The starting design is an 81-residue minibinder that lays two helices against a bacterial DinB superfamily protein.

Target sequence: MTAHDFVLVLARELTALRAEVLAYPDDQSVWALPPGAPNSGGTLVLHLCGNLRSNVGAGLGGSGYVRDRDAEFSTRGASRAELAALVDITAAEVGKALEALPHERMAGTMTVANSTLPVSRGLLHLATHLAYHLGQVDFHRRLVTGDTRGVGALGVAPLAG

Starting binder sequence: GEEALERRRQQAARDLPFLREVIREALAEGTEEGDAKAKRLFESLLALKELMKRHLGFSNNEFDDDDEALYAEVEARLRRR

Predicted starting complex, target first:
Amino acid sequence: MTAHDFVLVLARELTALRAEVLAYPDDQSVWALPPGAPNSGGTLVLHLCGNLRSNVGAGLGGSGYVRDRDAEFSTRGASRAELAALVDITAAEVGKALEALPHERMAGTMTVANSTLPVSRGLLHLATHLAYHLGQVDFHRRLVTGDTRGVGALGVAPLAG
Amino acid sequence: GEEALERRRQQAARDLPFLREVIREALAEGTEEGDAKAKRLFESLLALKELMKRHLGFSNNEFDDDDEALYAEVEARLRRR
Repeated sequence: MTAHDFVLVLARELTALRAEVLAYPDDQSVWALPPGAPNSGGTLVLHLCGNLRSNVGAGLGGSGYVRDRDAEFSTRGASRAELAALVDITAAEVGKALEALPHERMAGTMTVANSTLPVSRGLLHLATHLAYHLGQVDFHRRLVTGDTRGVGALGVAPLAG
Repeated sequence: GEEALERRRQQAARDLPFLREVIREALAEGTEEGDAKAKRLFESLLALKELMKRHLGFSNNEFDDDDEALYAEVEARLRRR
């Protein structure tokens, strides 16, 4: 797999995440905690942005991002527009990091959660981690709002480019 | 804590010019898709400023005026479509 393959996959997932945020009917529902949900959709968005910016933006791209994981799980009250803006910043930072990644760095290693892995395997983990929580956001939104519609996630056409 | 808040303030202060850069790059593409992206990202820029004020303690007069010119360019591009 190339860095470009990960650019396409992560961009697709982050586009869907942005759409999920904006599909909530108000800024309060994004923070709801129904029974059995340890994290709201809003918390998951903050977590995903911090996770990707730390591991890809800073870790591979040298962006200087410094993660505050505690804030990811404690912050409340951001609007859907504010969450969408953080998704946009994350998508741009991650995309630029991978597009600028030297070819030889793809053959190297990276550190994720204090484990050292080949870069391609670390990126696969981060992509599956993003997809995992994106699914949780989608289910959270449907559960707390009653909306049965998806946001058109997981289309194959964006990956053809 | 207060140190964590200061780090988040510093990160947001770097995110703001980064987002401006990305908006300008989208405009430079010279395509309908790039102009639409620039419009969307400018809305995100405004939302980031609100987040900085609501959660990070920035005041209105801590933001520079560069964004009025950037807004005008985004609007002009959309009108020429």

The binder's first helix runs past the target's Y65, R53, I89, A92 and K96. Its second helix follows the target from R18 and D88 across A85 and E82 to the loop around G77. All structures and outcomes here come from a structural model, so they are plausible predictions that no experiment has checked.

Would L41->E disrupt binding to the target? The binder's L41, in the second helix, rests against the target's D88. Yes, predicted binding is badly disrupted. The glutamate puts a negative charge beside D88, and repulsion is the likely cause. The salt bridge from the binder's E21 to the target's K96 also disappears.

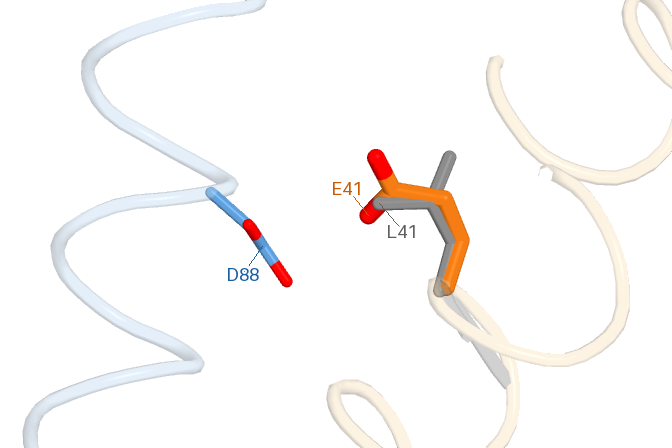
L41->E beside the target's D88, with the old side chain in gray, the new one in orange and target residues in blue. Throughout, dashed lines are the polar contacts of just the one model drawn; the description keeps to bonds found in a majority of the models.

True or false: L19->I with A47->F would boost the binder's affinity. L19, in the first helix, touches the target's I89, while A47, in the second, lies against A81 and E82. False; predicted affinity drops sharply. I19 still reaches I89, but F47 keeps only A81. The binder's D15 and F18 lose I89, though its Q11 gains a hydrogen bond to the backbone of the target's V66. A bulky ring may prop the helices apart, but either mutation could be responsible.

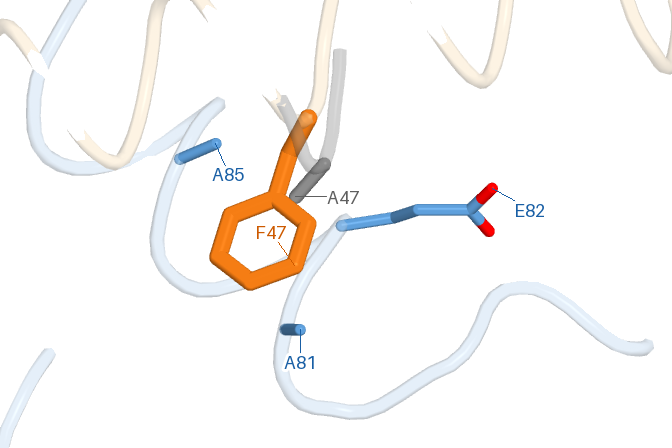
A47->F with the target's A81, E82 and A85.

What happens to affinity when D15->N and L41->E are introduced together? The binder's D15, in the first helix, forms a salt bridge with the target's R53, touches I89 and sits near the like-charged E93; L41 leans on D88. Predicted affinity falls steeply, and the model cannot place the binder reliably. Asparagine cannot form a salt bridge, but L41->E was very damaging alone, so the cost of D15->N is unknown.

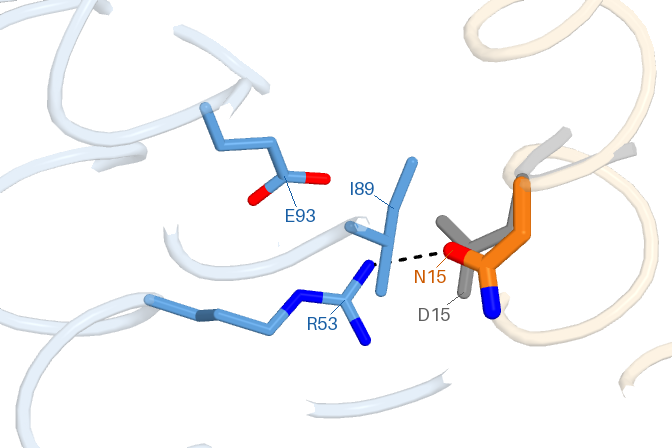
D15->N with the target's R53, I89 and E93.

Would Q11->M with A47->G disrupt binding? The binder's Q11, in the first helix, lies against the target's Y65, and A47 meets A81 and E82. Yes, modelled binding is much weaker. M11 keeps the Y65 contact, while G47 only grazes A81, E82 and A85, and the binder's F18 slips off I89. Glycine removes a methyl group and tends to loosen helices, which makes it a suspect, though this step cannot separate the two mutations.

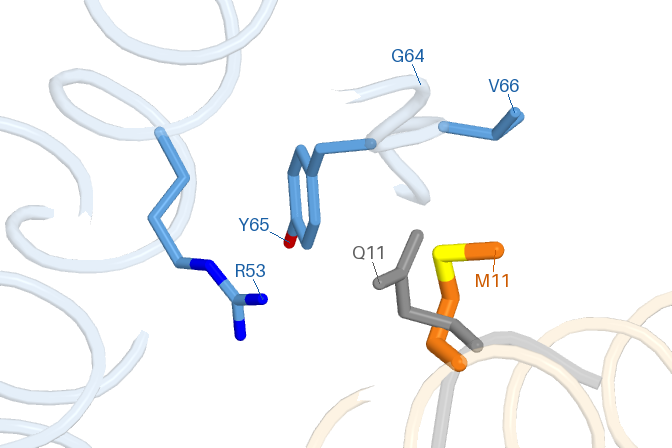
Q11->M with the target's R53, G64, Y65 and V66.

True or false: A4->V would raise affinity. A4, near the start of the binder's first helix, just brushes the target's D68. False; computed affinity stays about level. Valine makes the same faint contact, probably too far out on the rim for its extra bulk to matter.

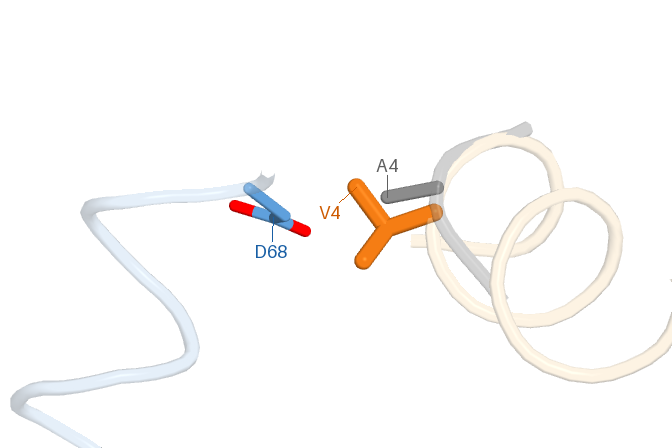
A4->V near the target's D68.

What does R40->H do to affinity? The binder's R40, in the second helix, lies against the target's R18, bringing two positive charges together. Predicted affinity holds steady. Histidine keeps the R18 contact without the like-charge pairing, so easing that repulsion is apparently not enough in itself.

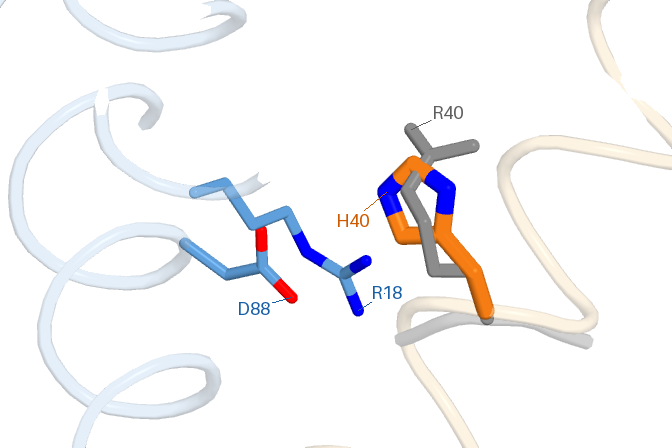
R40->H with the target's R18 and D88.

Would A4->E with S44->V disrupt binding? A4 skims the target's D68, while S44, in the binder's second helix, nestles against A85 and D88 and hydrogen bonds to the latter. Yes, predicted binding suffers greatly. E4 makes no lasting contact. V44 touches A85, D88 and I89 but has no hydroxyl for the hydrogen bond, and the binder's F18, V22 and L41 lose contact with I89, A92 and D88 respectively. The branched valine plausibly unsettles a close fit, although E4 may contribute.

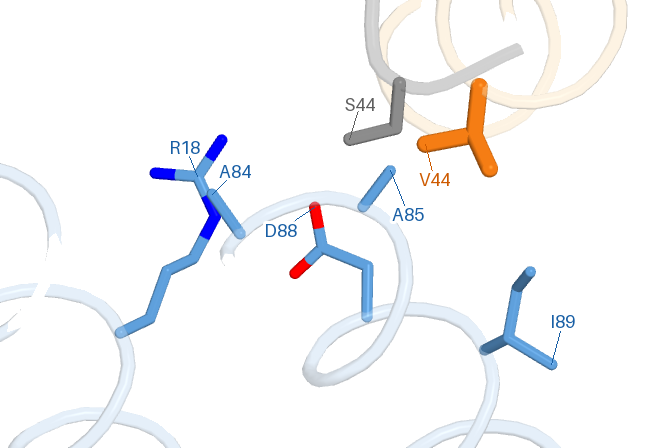
S44->V with the target's R18, A84, A85, D88 and I89.

True or false: E50->G would improve affinity. E50, in the binder's second helix, makes only glancing contact with the target's E82. False; expected affinity is essentially unchanged. Glycine stays just as marginally in touch, suggesting that the glutamate contributes little to the interface.

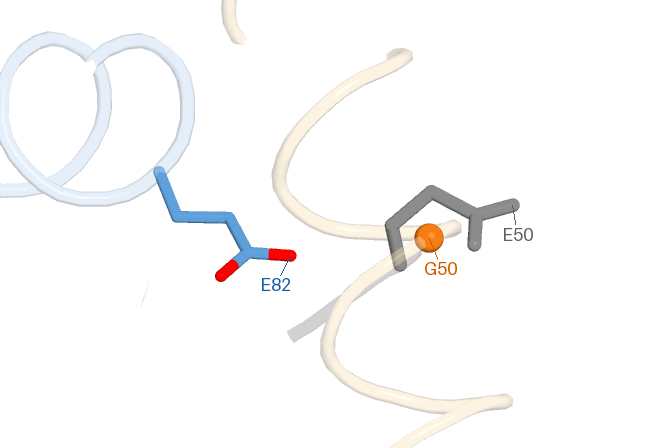
E50->G near the target's E82.

What happens when R8->T and H55->N go in together? R8, in the binder's first helix, lightly touches the target's D68, A71 and T75, and H55, at the end of the second, rests on G77. Predicted affinity falls a long way. Neither replacement holds a stable contact. Both are smaller and may simply fall short of the target, but their shares of the loss are unclear.

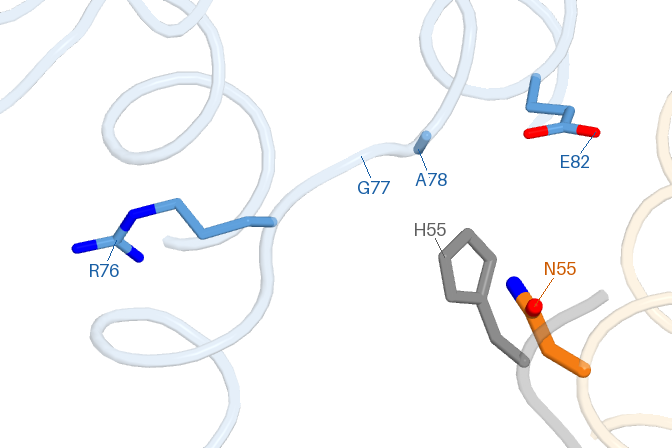
H55->N with the target's R76, G77, A78 and E82.

Would F18->Y with S44->V disrupt binding? The binder's F18, in the first helix, spreads across the target's I89, A92, E93 and K96, and S44 hydrogen bonds to D88. Yes, predicted binding is severely disrupted, and no trustworthy arrangement of the complex emerges. S44->V has now appeared in two much weaker designs, which casts suspicion on it and leaves tyrosine's own effect unresolved.

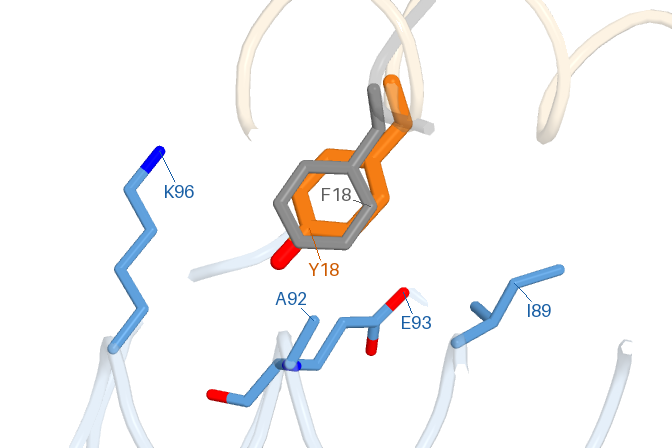
F18->Y with the target's I89, A92, E93 and K96.

True or false: R8->N with F18->I would boost affinity. The binder's R8 grazes the target's D68, A71 and T75, while F18 covers the patch from I89 to K96. False; modelled affinity plainly goes down. N8 has no persistent contact, and I18 only brushes A92 and E93. Elsewhere, the binder's R40 and S44 gain hydrogen bonds with the target's R18 and its E21 settles against K96, while A47 loses E82. Isoleucine probably cannot cover the surface as the flat ring does, though losing the arginine may matter too.

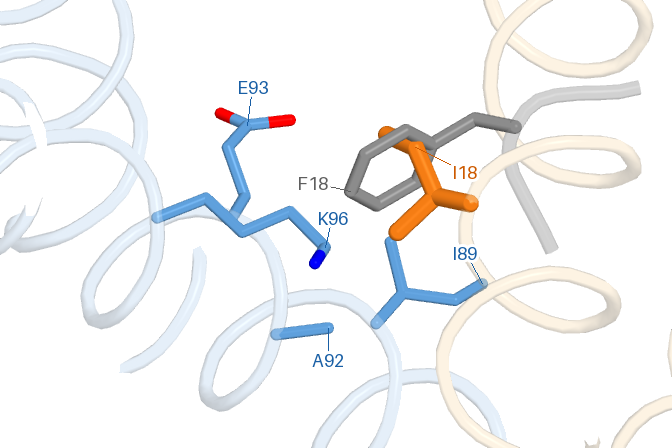
F18->I with the target's I89, A92, E93 and K96.

How does affinity respond to E21->S with E25->Q? Both glutamates, in the binder's first helix, form salt bridges with the target's K96. Predicted affinity hardly moves. Neither new residue keeps a regular contact, and the binder's F18 loses K96 as well. Exposed salt bridges often add little because water competes for the charges, which may be the case here.

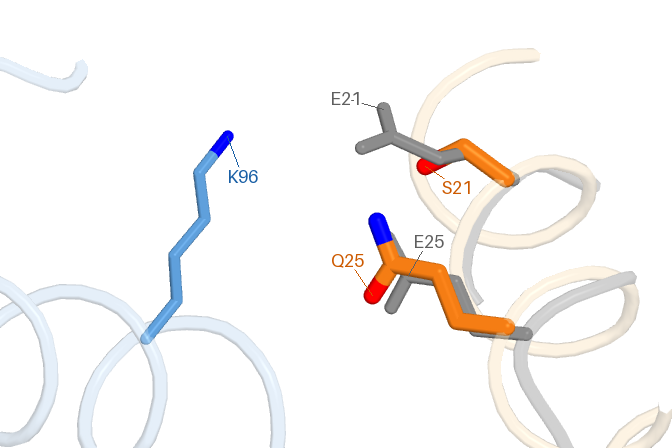
E21->S and E25->Q near the target's K96.

Would R40->Q disrupt binding? The binder's R40 still sits against the target's positively charged R18. No, it enhances predicted binding, and this design becomes the running best. Glutamine keeps the R18 contact, drops the positive charge and adds a hydrogen bond to the target's D88. Since histidine also relieved the repulsion without a gain, the new hydrogen bond is the likelier explanation.

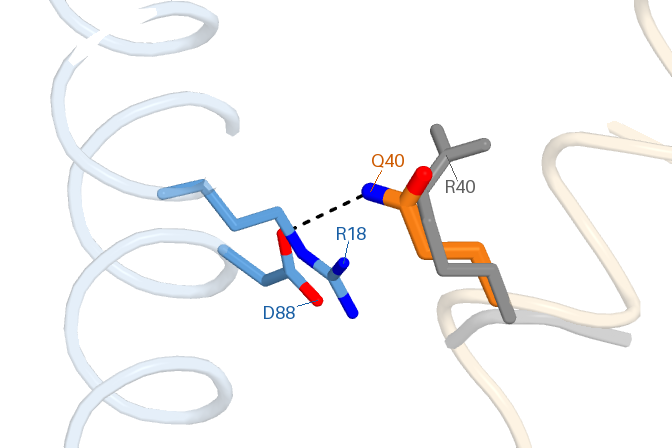
R40->Q with the target's R18 and D88.

True or false: adding R14->K to the design carrying Q40 would raise affinity. R14, in the binder's first helix, is only just in contact with the target's G64. False; predicted affinity stays level, and the mutation is not kept. Lysine preserves both the charge and the faint contact, which probably explains the result. Farther away, the binder's H55 touches the target's G77 and R54 hydrogen bonds to its backbone, with no evident benefit.

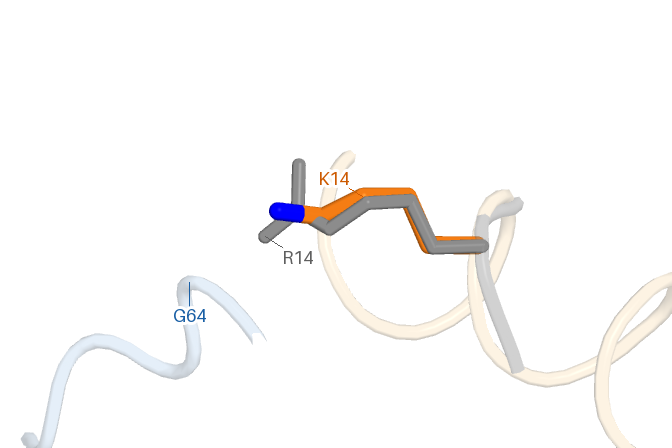
R14->K near the target's G64.

What happens to affinity when H55->F and E62->D are introduced? In the running best, neither H55, at the end of the binder's second helix, nor E62, in a binder loop, has a consistent target contact. Predicted affinity rises, and both mutations are kept. F55 lies against the target's T75, R76 and A78, while D62 stays off the interface. The binder's R8 also settles onto D68 and A71, and its L48 regains contact with I89. A larger, nonpolar ring covering the target loop is the likely source of the gain, although it was never tried alone.

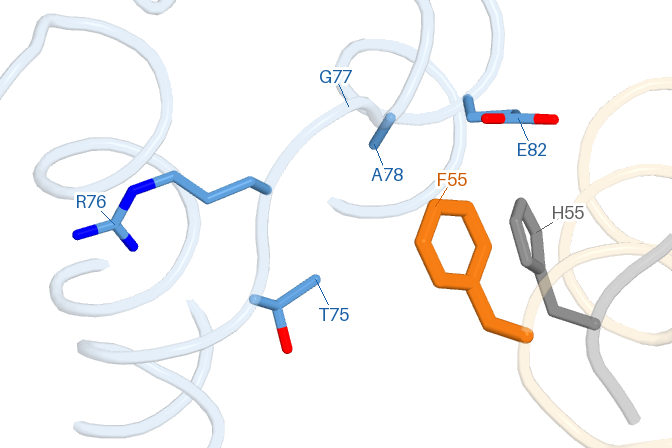
H55->F with the target's T75, R76, G77, A78 and E82.

The best design overall carries R40->Q, H55->F and E62->D. It is predicted to bind better than the starting design, and its interface is modelled with confidence.

Final binder sequence: GEEALERRRQQAARDLPFLREVIREALAEGTEEGDAKAKQLFESLLALKELMKRFLGFSNNDFDDDDEALYAEVEARLRRR

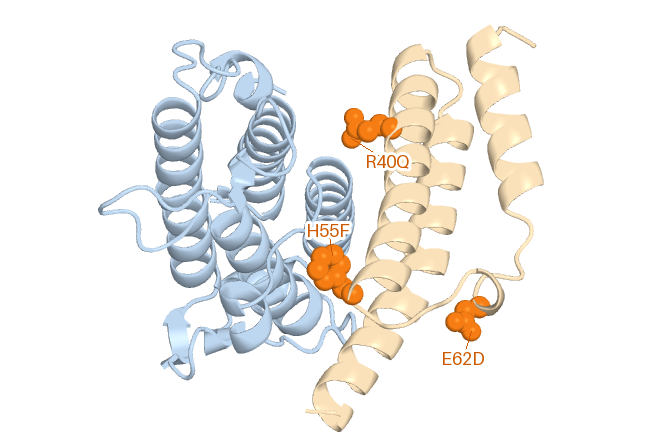
The final complex, with the target in pale blue, the binder in pale orange and the side chains that differ from the start as orange spheres.

For this target, the predictions favor a nonpolar center, with the binder's F18, L19, V22 and L48 gathered around the target's I89 and A92. Near the target's D88, they favor uncharged neighbors: a hydrogen-bonding glutamine at binder position 40, leucine at 41 and a small serine at 44. Alanine at 47 and phenylalanine at 55 also look well suited, although the evidence at 18, 44, 47 and 55 comes from paired mutations. The best design retains salt bridges from D15 to the target's R53 and from R54 to E82, along with L51 against E82 and L86, but no step isolates their worth.

The clearest thing to avoid is a negative charge at binder position 41. The predictions also caution, less firmly, against valine at 44, glycine or a bulky ring at 47, and smaller side chains at 8, 18 and 55. The rim looks more forgiving, with modest changes at 4 and 14, glycine at 50 and loss of the salt bridges to the target's K96 all leaving predicted affinity about the same.